# Designing a minibinder against a GNAT family N-acetyltransferase

The target was a GNAT family N-acetyltransferase from Alteromonadales.

Target sequence: MPSNFIDEAFVVPTSLDTEHFHFRMLEESIAALDFEAVMSSQKRLQGVFGLGSKWPKVDMTLAENVESLKIHQQEFRSRKAFAYSVFNNSKTKCLGSVYIDPSQSHDYDCDVYLWIRDDSLALDNALYGAVLSWLSSDWPFSNIVFPGRSISWLAWNAALKAG

Starting binder sequence: MNTTVLYLLEDVTEEDMYAYILYFVNNGFEAYVLDESDDEYYYAVVYDSDDDDYAWYVLFEYEPRKGRLRIYIMYREMRRY

In silico complex, binder last:
Amino acid sequence: MPSNFIDEAFVVPTSLDTEHFHFRMLEESIAALDFEAVMSSQKRLQGVFGLGSKWPKVDMTLAENVESLKIHQQEFRSRKAFAYSVFNNSKTKCLGSVYIDPSQSHDYDCDVYLWIRDDSLALDNALYGAVLSWLSSDWPFSNIVFPGRSISWLAWNAALKAG
Amino acid sequence: MNTTVLYLLEDVTEEDMYAYILYFVNNGFEAYVLDESDDEYYYAVVYDSDDDDYAWYVLFEYEPRKGRLRIYIMYREMRRY
């Protein structure tokens, strides 16, 4: 079991450009674009963080979203968790988000959640592939899990029973 | 901190198992069907208090032919945004 989520020497990328996506830190400066993407897809995003998660609420406000982004920003700066916003390559439209958390399971180094907005669903598999490739090649992780994607929710909950 | 408590119950009918799940639902938990096969059913009930980073997860693993029910009670972190 690692003593730290991420090696102190690892320089965490603040952005990445790929074939279809621009990744950047999820922070309050893009709150309006993030909010629009989230709320355009509110119903389908239910459960993206797992069973019982109620994010995003049907009545979530921009102000609440700003507060959430401030928390993501603080987590990033303290190296506790790394959330990225996903944009189109022209950086004009927020398409989704990626969340890289310390794993709740001793079997993995990180738990990764991601989503793409409803009107861009054709790119969902491309987003998953890009993030998996990025984390596998550029980050110091050996065992990466995407709960609900790379492992079913059933198998994920079984892994969590073990601690 | 995540914690897990396991209860093993014998001689549990399918009706009894659903009654246990209903008890949690009537106390504010939300129920989910994870999987059902001929040999084993997997259900969960989840309660999110809103006030911290943790939620209650109760997993039910039921073997209908054997009348055996395992209940795992966990208090573990939930990402909320």
């Amino acid at each position: 079991m690692p003593s730290n989520f991420i090696d102190e020497a690892f320089v965490v990328p603040t952005s990445l450009d790929t074939e279809h996506f621009h990744f950047r830190m999820l922070e309050e400066s893009i709150a309006a674009l993030d909010f629009e993407a989230v709320m355009s897809s509110q119903k389908r995003l239910q459960g993206v963080f797992g069973l019982g998660s109620k994010w995003p609420k049907v009545d979530m406000t921009l102000a609440e979203n700003v507060e959430s982004l401030k928390i993501h920003q603080q987590e990033f700066r303290s190296r506790k968790a790394f959330a990225y916003s996903v944009f189109n390559n022209s950086k004009t439209k927020c398409l989704g988000s990626v969340y890289i958390d310390p794993s709740q399971s001793h079997d993995y180094d990180c738990d990764v959640y991601l989503w793409i907005r409803d009107d861009s669903l054709a790119l969902d598999n491309a987003l998953y592939g890009a993030v998996l490739s990025w984390l596998s090649s550029d980050w110091p992780f050996s065992n990466i899990v995407f709960p609900g994607r790379s492992i079913s929710w059933l198998a994920w909950n079984a892994a969590l029973k073990a601690g | 901190m995540n914690t897990t408590v396991l209860y093993l119950l014998e001689d549990v009918t399918e009706e009894d198992m659903y009654a246990y799940i209903l008890y949690f639902v009537n106390n504010g938990f939300e129920a989910y069907v994870l999987d059902e096969s001929d040999d084993e059913y997997y259900y969960a009930v989840v309660y999110d208090s809103d006030d911290d980073d943790y939620a209650w997860y109760v997993l039910f693993e039921y073997e209908p032919r054997k009348g055996r029910l395992r209940i795992y009670i966990m208090y573990r972190e939930m990402r909320r945004y």

Every structure and binding outcome below was computed rather than measured.

1. R79A, in the binder's C-terminal tail, was predicted to be strongly deleterious. In the starting design, our first baseline, R79 formed salt bridges with the target's E75 and D101 and lay against F49 and Y99. The alanine variant could not be placed on the target with confidence. Alanine has neither the reach nor the charge to serve that acidic pair, which probably explains the loss.

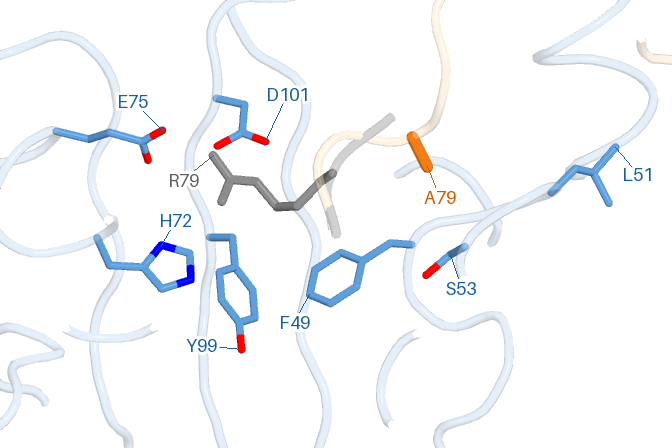
R79A near target residues F49, E75, Y99 and D101, with the old side chain in gray, the new one in orange and the target's residues in blue. These views use one predicted model apiece and draw its polar contacts as dashes; the text counts only contacts that most of the models share.

2. Predicted affinity decreased with A44P, in the binder's third strand. A44 had only grazed the target's L51, yet the variant had no reliable binding position. Proline lacks a backbone amide hydrogen and fits poorly within a sheet, so it may have disturbed the strand itself.

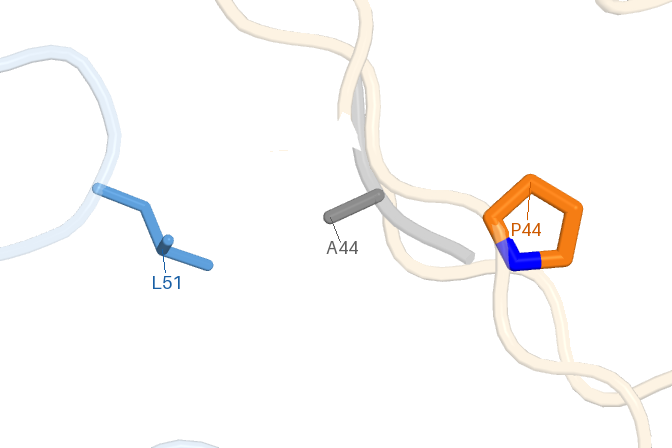
A44P beside target L51, with the variant laid onto the baseline's pose.

3. L34E, in the second strand, was predicted to be neutral. The leucine had rested on the target's L51 and L154, whereas glutamate made no lasting contact. Elsewhere, binder Y57 reached target N157 and binder L59 traded K161 for A158, while binder M78 left G52. The new contacts may have offset the losses, but the baseline stayed as it was.

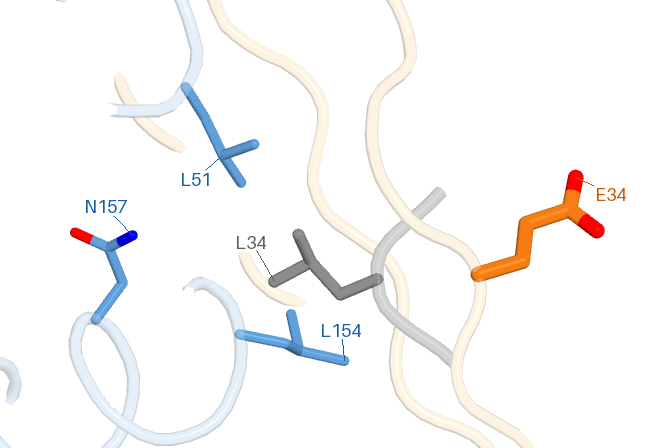
L34E with target residues L51, L154 and N157.

4. With Y81H, at the binder's C-terminus, the design was predicted to bind more weakly. The tyrosine had nestled against the target's W55, S68, I71 and H72, and its backbone hydrogen-bonded to H72. The variant's placement was uncertain. A smaller, more polar ring probably filled this partly hydrophobic site less well.

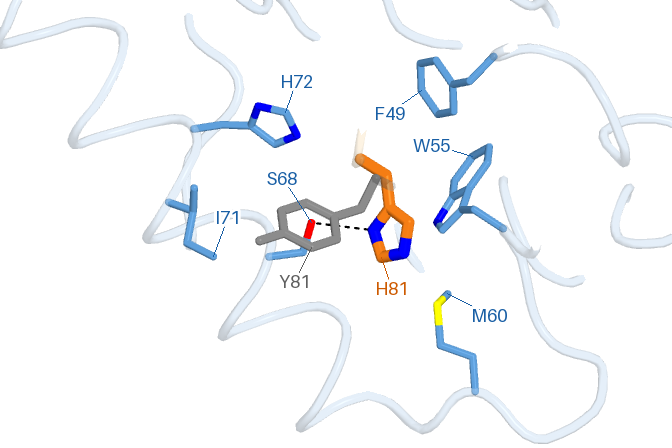
Y81H among target residues W55, S68, I71 and H72.

5. The predicted effect of combining A44I, V46M and E77N was negative. In the third strand, A44 had sat at the edge of target L51 and V46 had covered L51 and G52. In the fifth, the backbone of E77 had hydrogen-bonded to target Q104. No dependable complex emerged, and the loss could not be assigned to any one mutation.

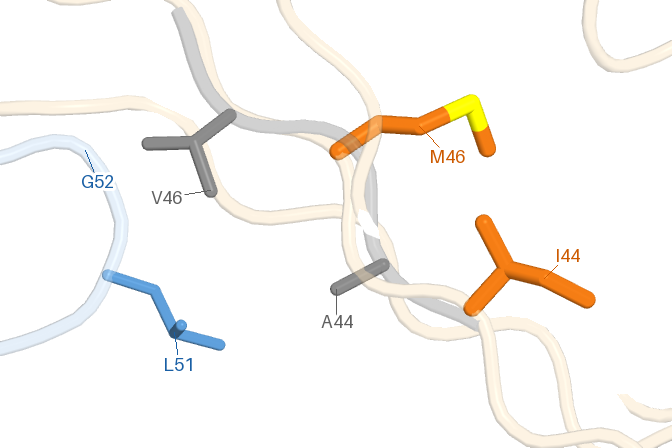
V46M and A44I near target L51 and G52, with the variant laid onto the baseline's pose.

6. Predicted affinity increased greatly with V12A and A44L. Position 12, in a loop, stayed off the target. L44 reached both L51 and N157 of the target, where alanine had only brushed L51, although binder L34 and V46 gave up L51 and binder L59 gave up N157. Leucine plausibly filled a gap between a target loop and helix, but neither mutation was tested alone. This variant became the baseline.

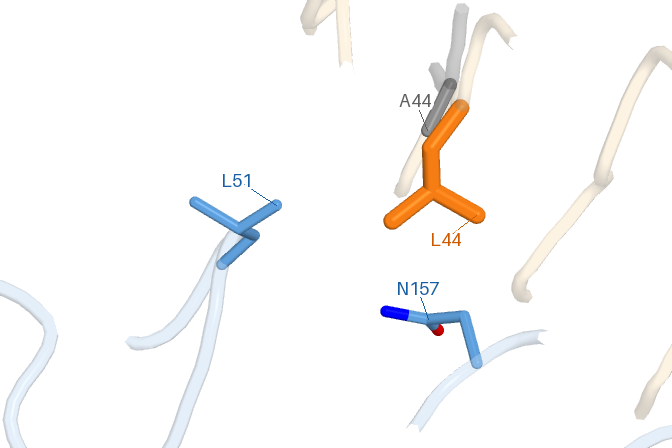
A44L with target residues L51 and N157.

7. Y42F with R76P was predicted to be severely damaging. Y42, in the third strand, had leaned on target L154. R76, in the fifth, had hydrogen-bonded to the target's Q104 and the backbone of L160, and touched L160 and G163. The variant found no convincing position. Proline cannot donate those hydrogen bonds and may distort the strand, making it the likelier cause, though the lost tyrosine hydroxyl could also have mattered.

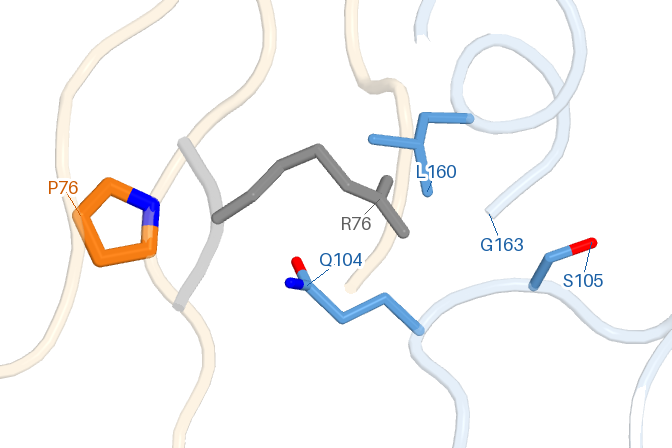
R76P near target Q104, L160 and G163, with the variant laid onto the baseline's pose.

8. Y42E was predicted to weaken binding. Glutamate still touched the target's L154, as tyrosine had, but binder D35 lost its contact with that residue. A charged side chain is probably a poorer cover for leucine than an aromatic ring, so keeping a contact need not mean keeping its value.

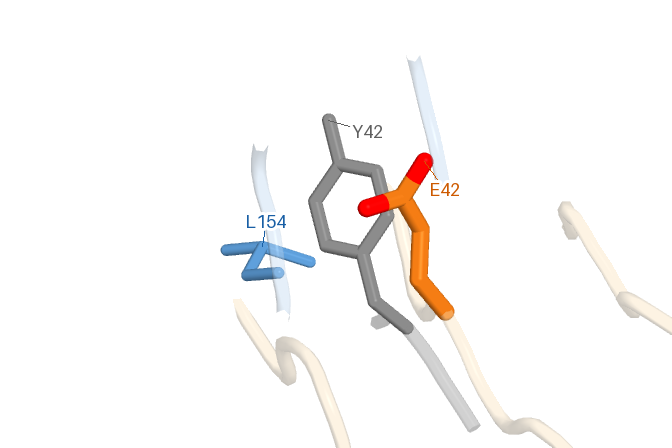
Y42E beside target L154.

9. Together, L34Y and R79E had a strongly negative predicted effect. L34 had been against target L154, while R79 had touched F49 and paired with E75 and D101. The modelling did not settle on a trustworthy complex. Glutamate at 79 would be expected to repel both acidic partners, in keeping with the R79A result, but the share due to L34Y remained unknown.

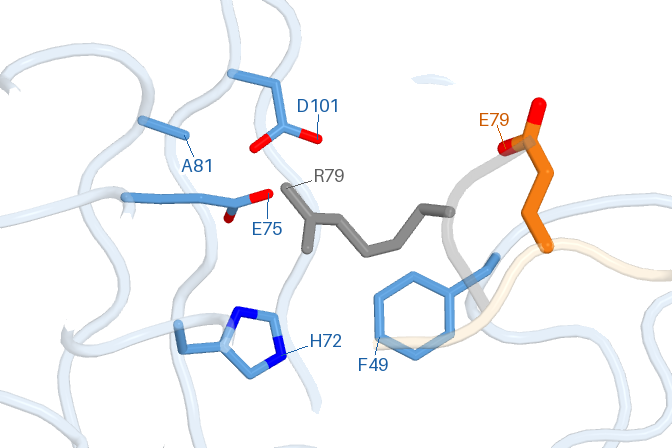
R79E near target residues F49, E75 and D101.

10. L59F, in the fourth strand, was predicted to be beneficial. Leucine had touched only the target's K161, while phenylalanine spread across L154, N157, A158 and K161. The broad ring appeared to suit this helix face, including the nonpolar stem of the lysine. Binder M74 moved from target L160 to K161 and binder Y81 gained F49 and a backbone hydrogen bond to S68, while binder E77 and M78 let go of Q104 and S53. L59F was carried into the baseline.

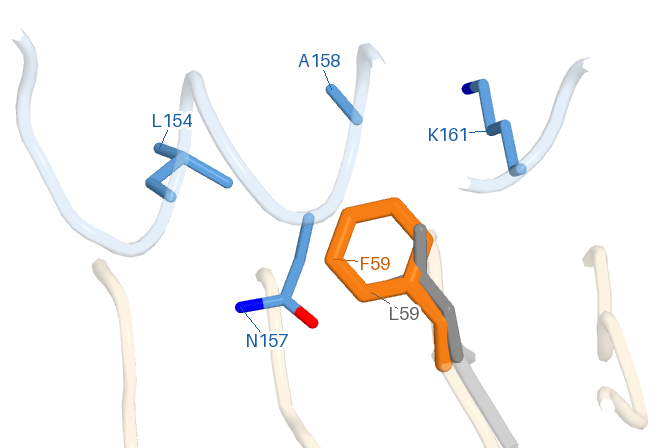
L59F with target residues L154, N157, A158 and K161.

11. The combination of Y32L, D50Y and R76A was predicted to bind far more weakly. Y32, in the second strand, had covered the target's L51 and G52 and hydrogen-bonded to the G52 backbone. D50, in a loop, had skimmed target K54 and K57, and R76 had rested on L160. The variant could not be positioned reliably. Leucine cannot replace tyrosine's hydrogen bond and alanine offers little surface, but these effects could not be separated from each other or from D50Y.

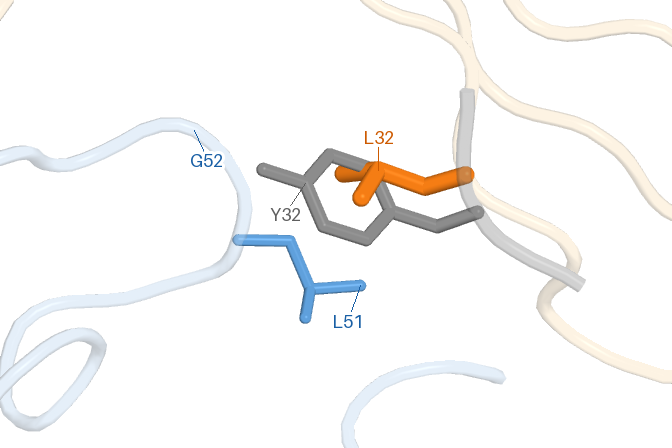
Y32L beside target L51 and G52.

12. L6E, L8V and Y41R were jointly predicted to be advantageous. Positions 6 and 8 lay in the first strand and 41 in the third, and none held a steady target contact before or after. Binder M74 regained target L160, but the contacts did little to explain the improvement, which may have come through the binder's own fold. All three mutations joined the baseline.

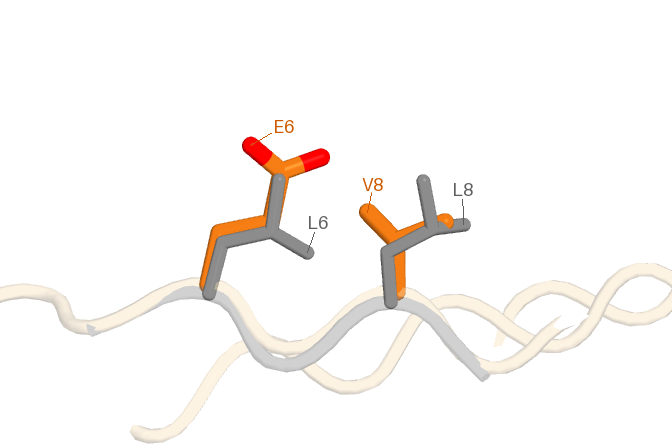
L6E and L8V, with no target residue close enough to be drawn.

13. Predicted affinity fell sharply with Y72K, in the fifth strand. Like tyrosine, lysine touched the target's K161, and it added a hydrogen bond to that residue's backbone. Binder Y57 and Y81 also gained contacts, with L51 and D101. However, binder F59 lost L154 and A158, and binder L44 lost N157. The tyrosine ring may have supported this neighbouring packing, and a positive charge beside K161 was probably unfavorable.

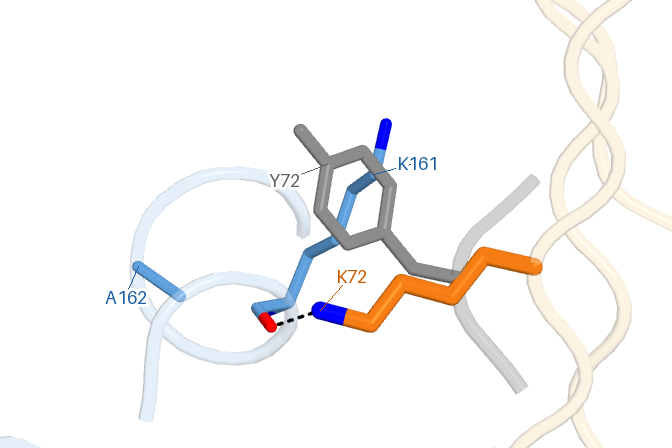
Y72K with target residues K161 and A162.

14. Y57L, in the fourth strand, was predicted to be tolerated, with little change. Tyrosine had made only glancing contact with the target's L51 and N157, and leucine still brushed N157. The ring apparently contributed little here. The baseline kept Y57.

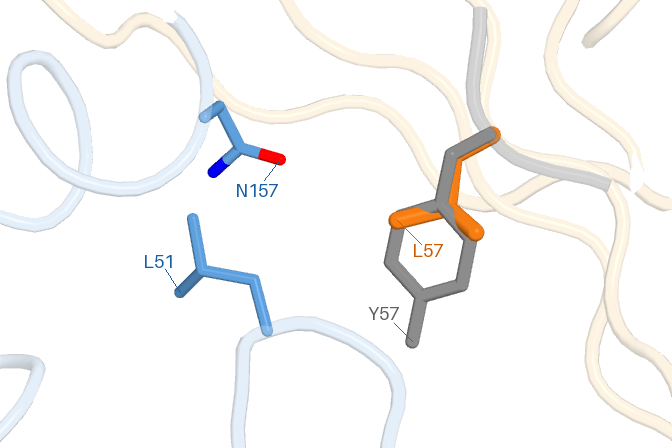
Y57L near target L51 and N157.

15. E15D, in the binder's first helix, left predicted affinity essentially unchanged. Neither residue engaged the target, and the swap preserved the negative charge. It was not carried forward.

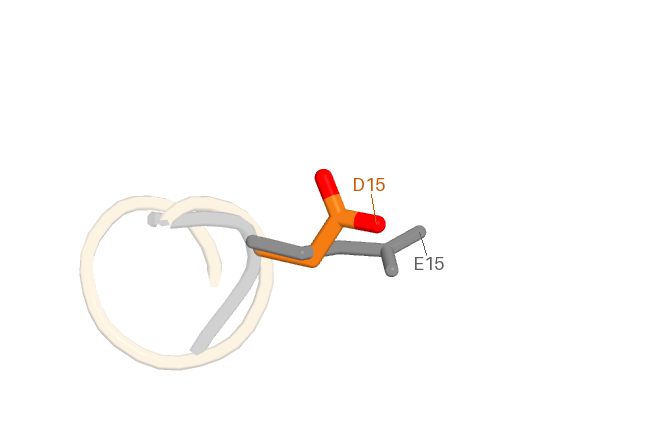
E15D, with no target residue close enough to be drawn.

16. Pairing F29Y with Y57L was predicted to be highly deleterious. Position 29, in a loop, had no steady target contact in either form, and L57 again only brushed target N157. Binder F59 lost target A158, and binder R76 lost L160. Since Y57L alone had been neutral, the result pointed to F29Y, by itself or in combination. The added hydroxyl may have upset the binder's internal packing, though the contacts did not show how.

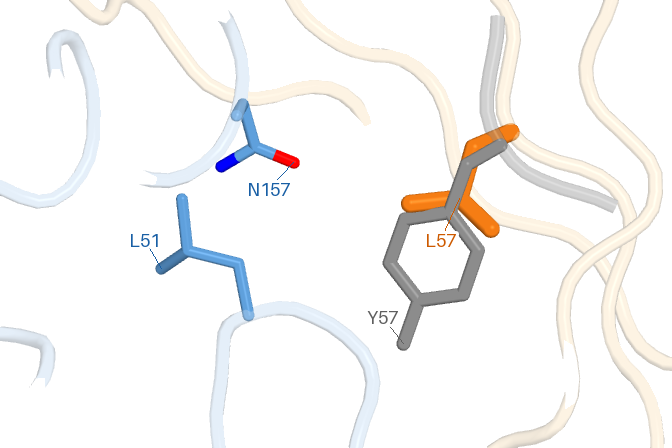
Y57L, from the variant also carrying F29Y, near target L51 and N157.

17. E30M, L34E and D48N together caused a large drop in predicted affinity. Methionine at 30, in the second strand, removed a salt bridge to target K54, and the loop residue 48 lost its light touch on G52 and K54. E34 stayed against target L154 and hydrogen-bonded to its backbone and to S152. The binder shifted, bringing its V45 onto L154 and its Y47 onto L51 and G52, while its Y32 lost G52 and its D35 lost L154. Any of the mutations could have contributed.

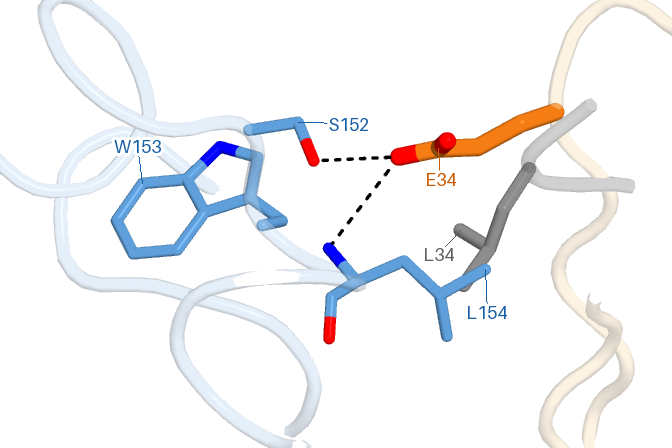
L34E near target S152, W153 and L154, with the old binder laid onto the new pose.

18. The predicted effect of L34E alone on this baseline was strongly negative. Glutamate kept leucine's contact with target L154 and added a hydrogen bond to its backbone, while binder M78 reached G52 and binder R79 hydrogen-bonded to H72. These gains did not explain the decline, but this mutation could have accounted for much of the loss in variant 17. It had been neutral in variant 3, where glutamate stayed off the target. Perhaps the intervening mutations held the charge against a nonpolar surface, at a cost in lost hydration.

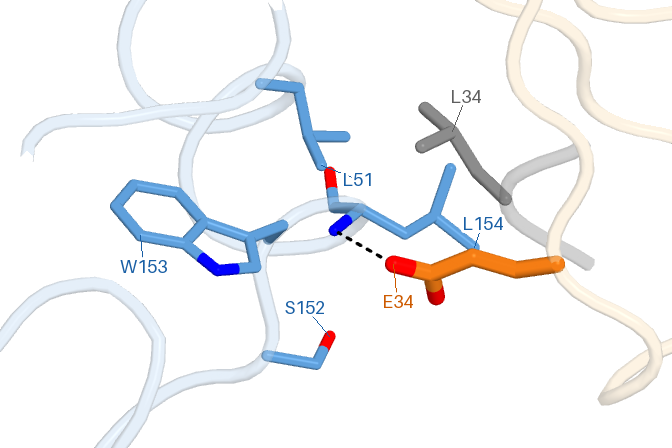
L34E with target residues L51, S152, W153 and L154.

The best design overall was variant 12, carrying L6E, L8V, V12A, Y41R, A44L and L59F. It had a confidently modelled interface and was predicted to bind far more tightly than the start.

Final binder sequence: MNTTVEYVLEDATEEDMYAYILYFVNNGFEAYVLDESDDERYYLVVYDSDDDDYAWYVFFEYEPRKGRLRIYIMYREMRRY

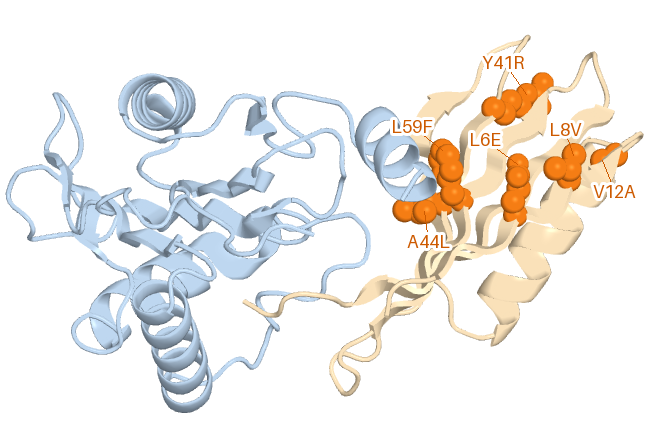
The final complex, with the target in pale blue, the binder in pale orange and the side chains that differ from the start as orange spheres.

For this target, the predictions favored broad nonpolar coverage of its helix from L154 to K161. On the binder, that meant phenylalanine at 59, the only mutation that helped when tested alone, with L34 and Y42 against target L154 and Y72 against K161. Leucine at 44, spanning target L51 and N157, also belonged to the favored design, though it arrived with V12A.

In the binder's tail, the predictions favored a long, positive side chain at 79 for the target's E75 and D101, and tyrosine at 81, which ended up against F49, W55 and Y99. The best design also kept Y32 on target L51 and G52, R76 on Q104 and L160, and salt bridges from E30 to K54 and E61 to K161, although none of these was tested in isolation.

The predictions argued against removing the charge at binder position 79, histidine at 81, proline at 44, and charged replacements at 42, 72 and, in the improved design, 34. Positions 15 and 57 each accepted the substitution tried alone, whereas position 29 called for caution despite lying off the interface. Extra hydrogen bonds did not rescue variants that put a charge where a nonpolar or aromatic side chain had met the target helix.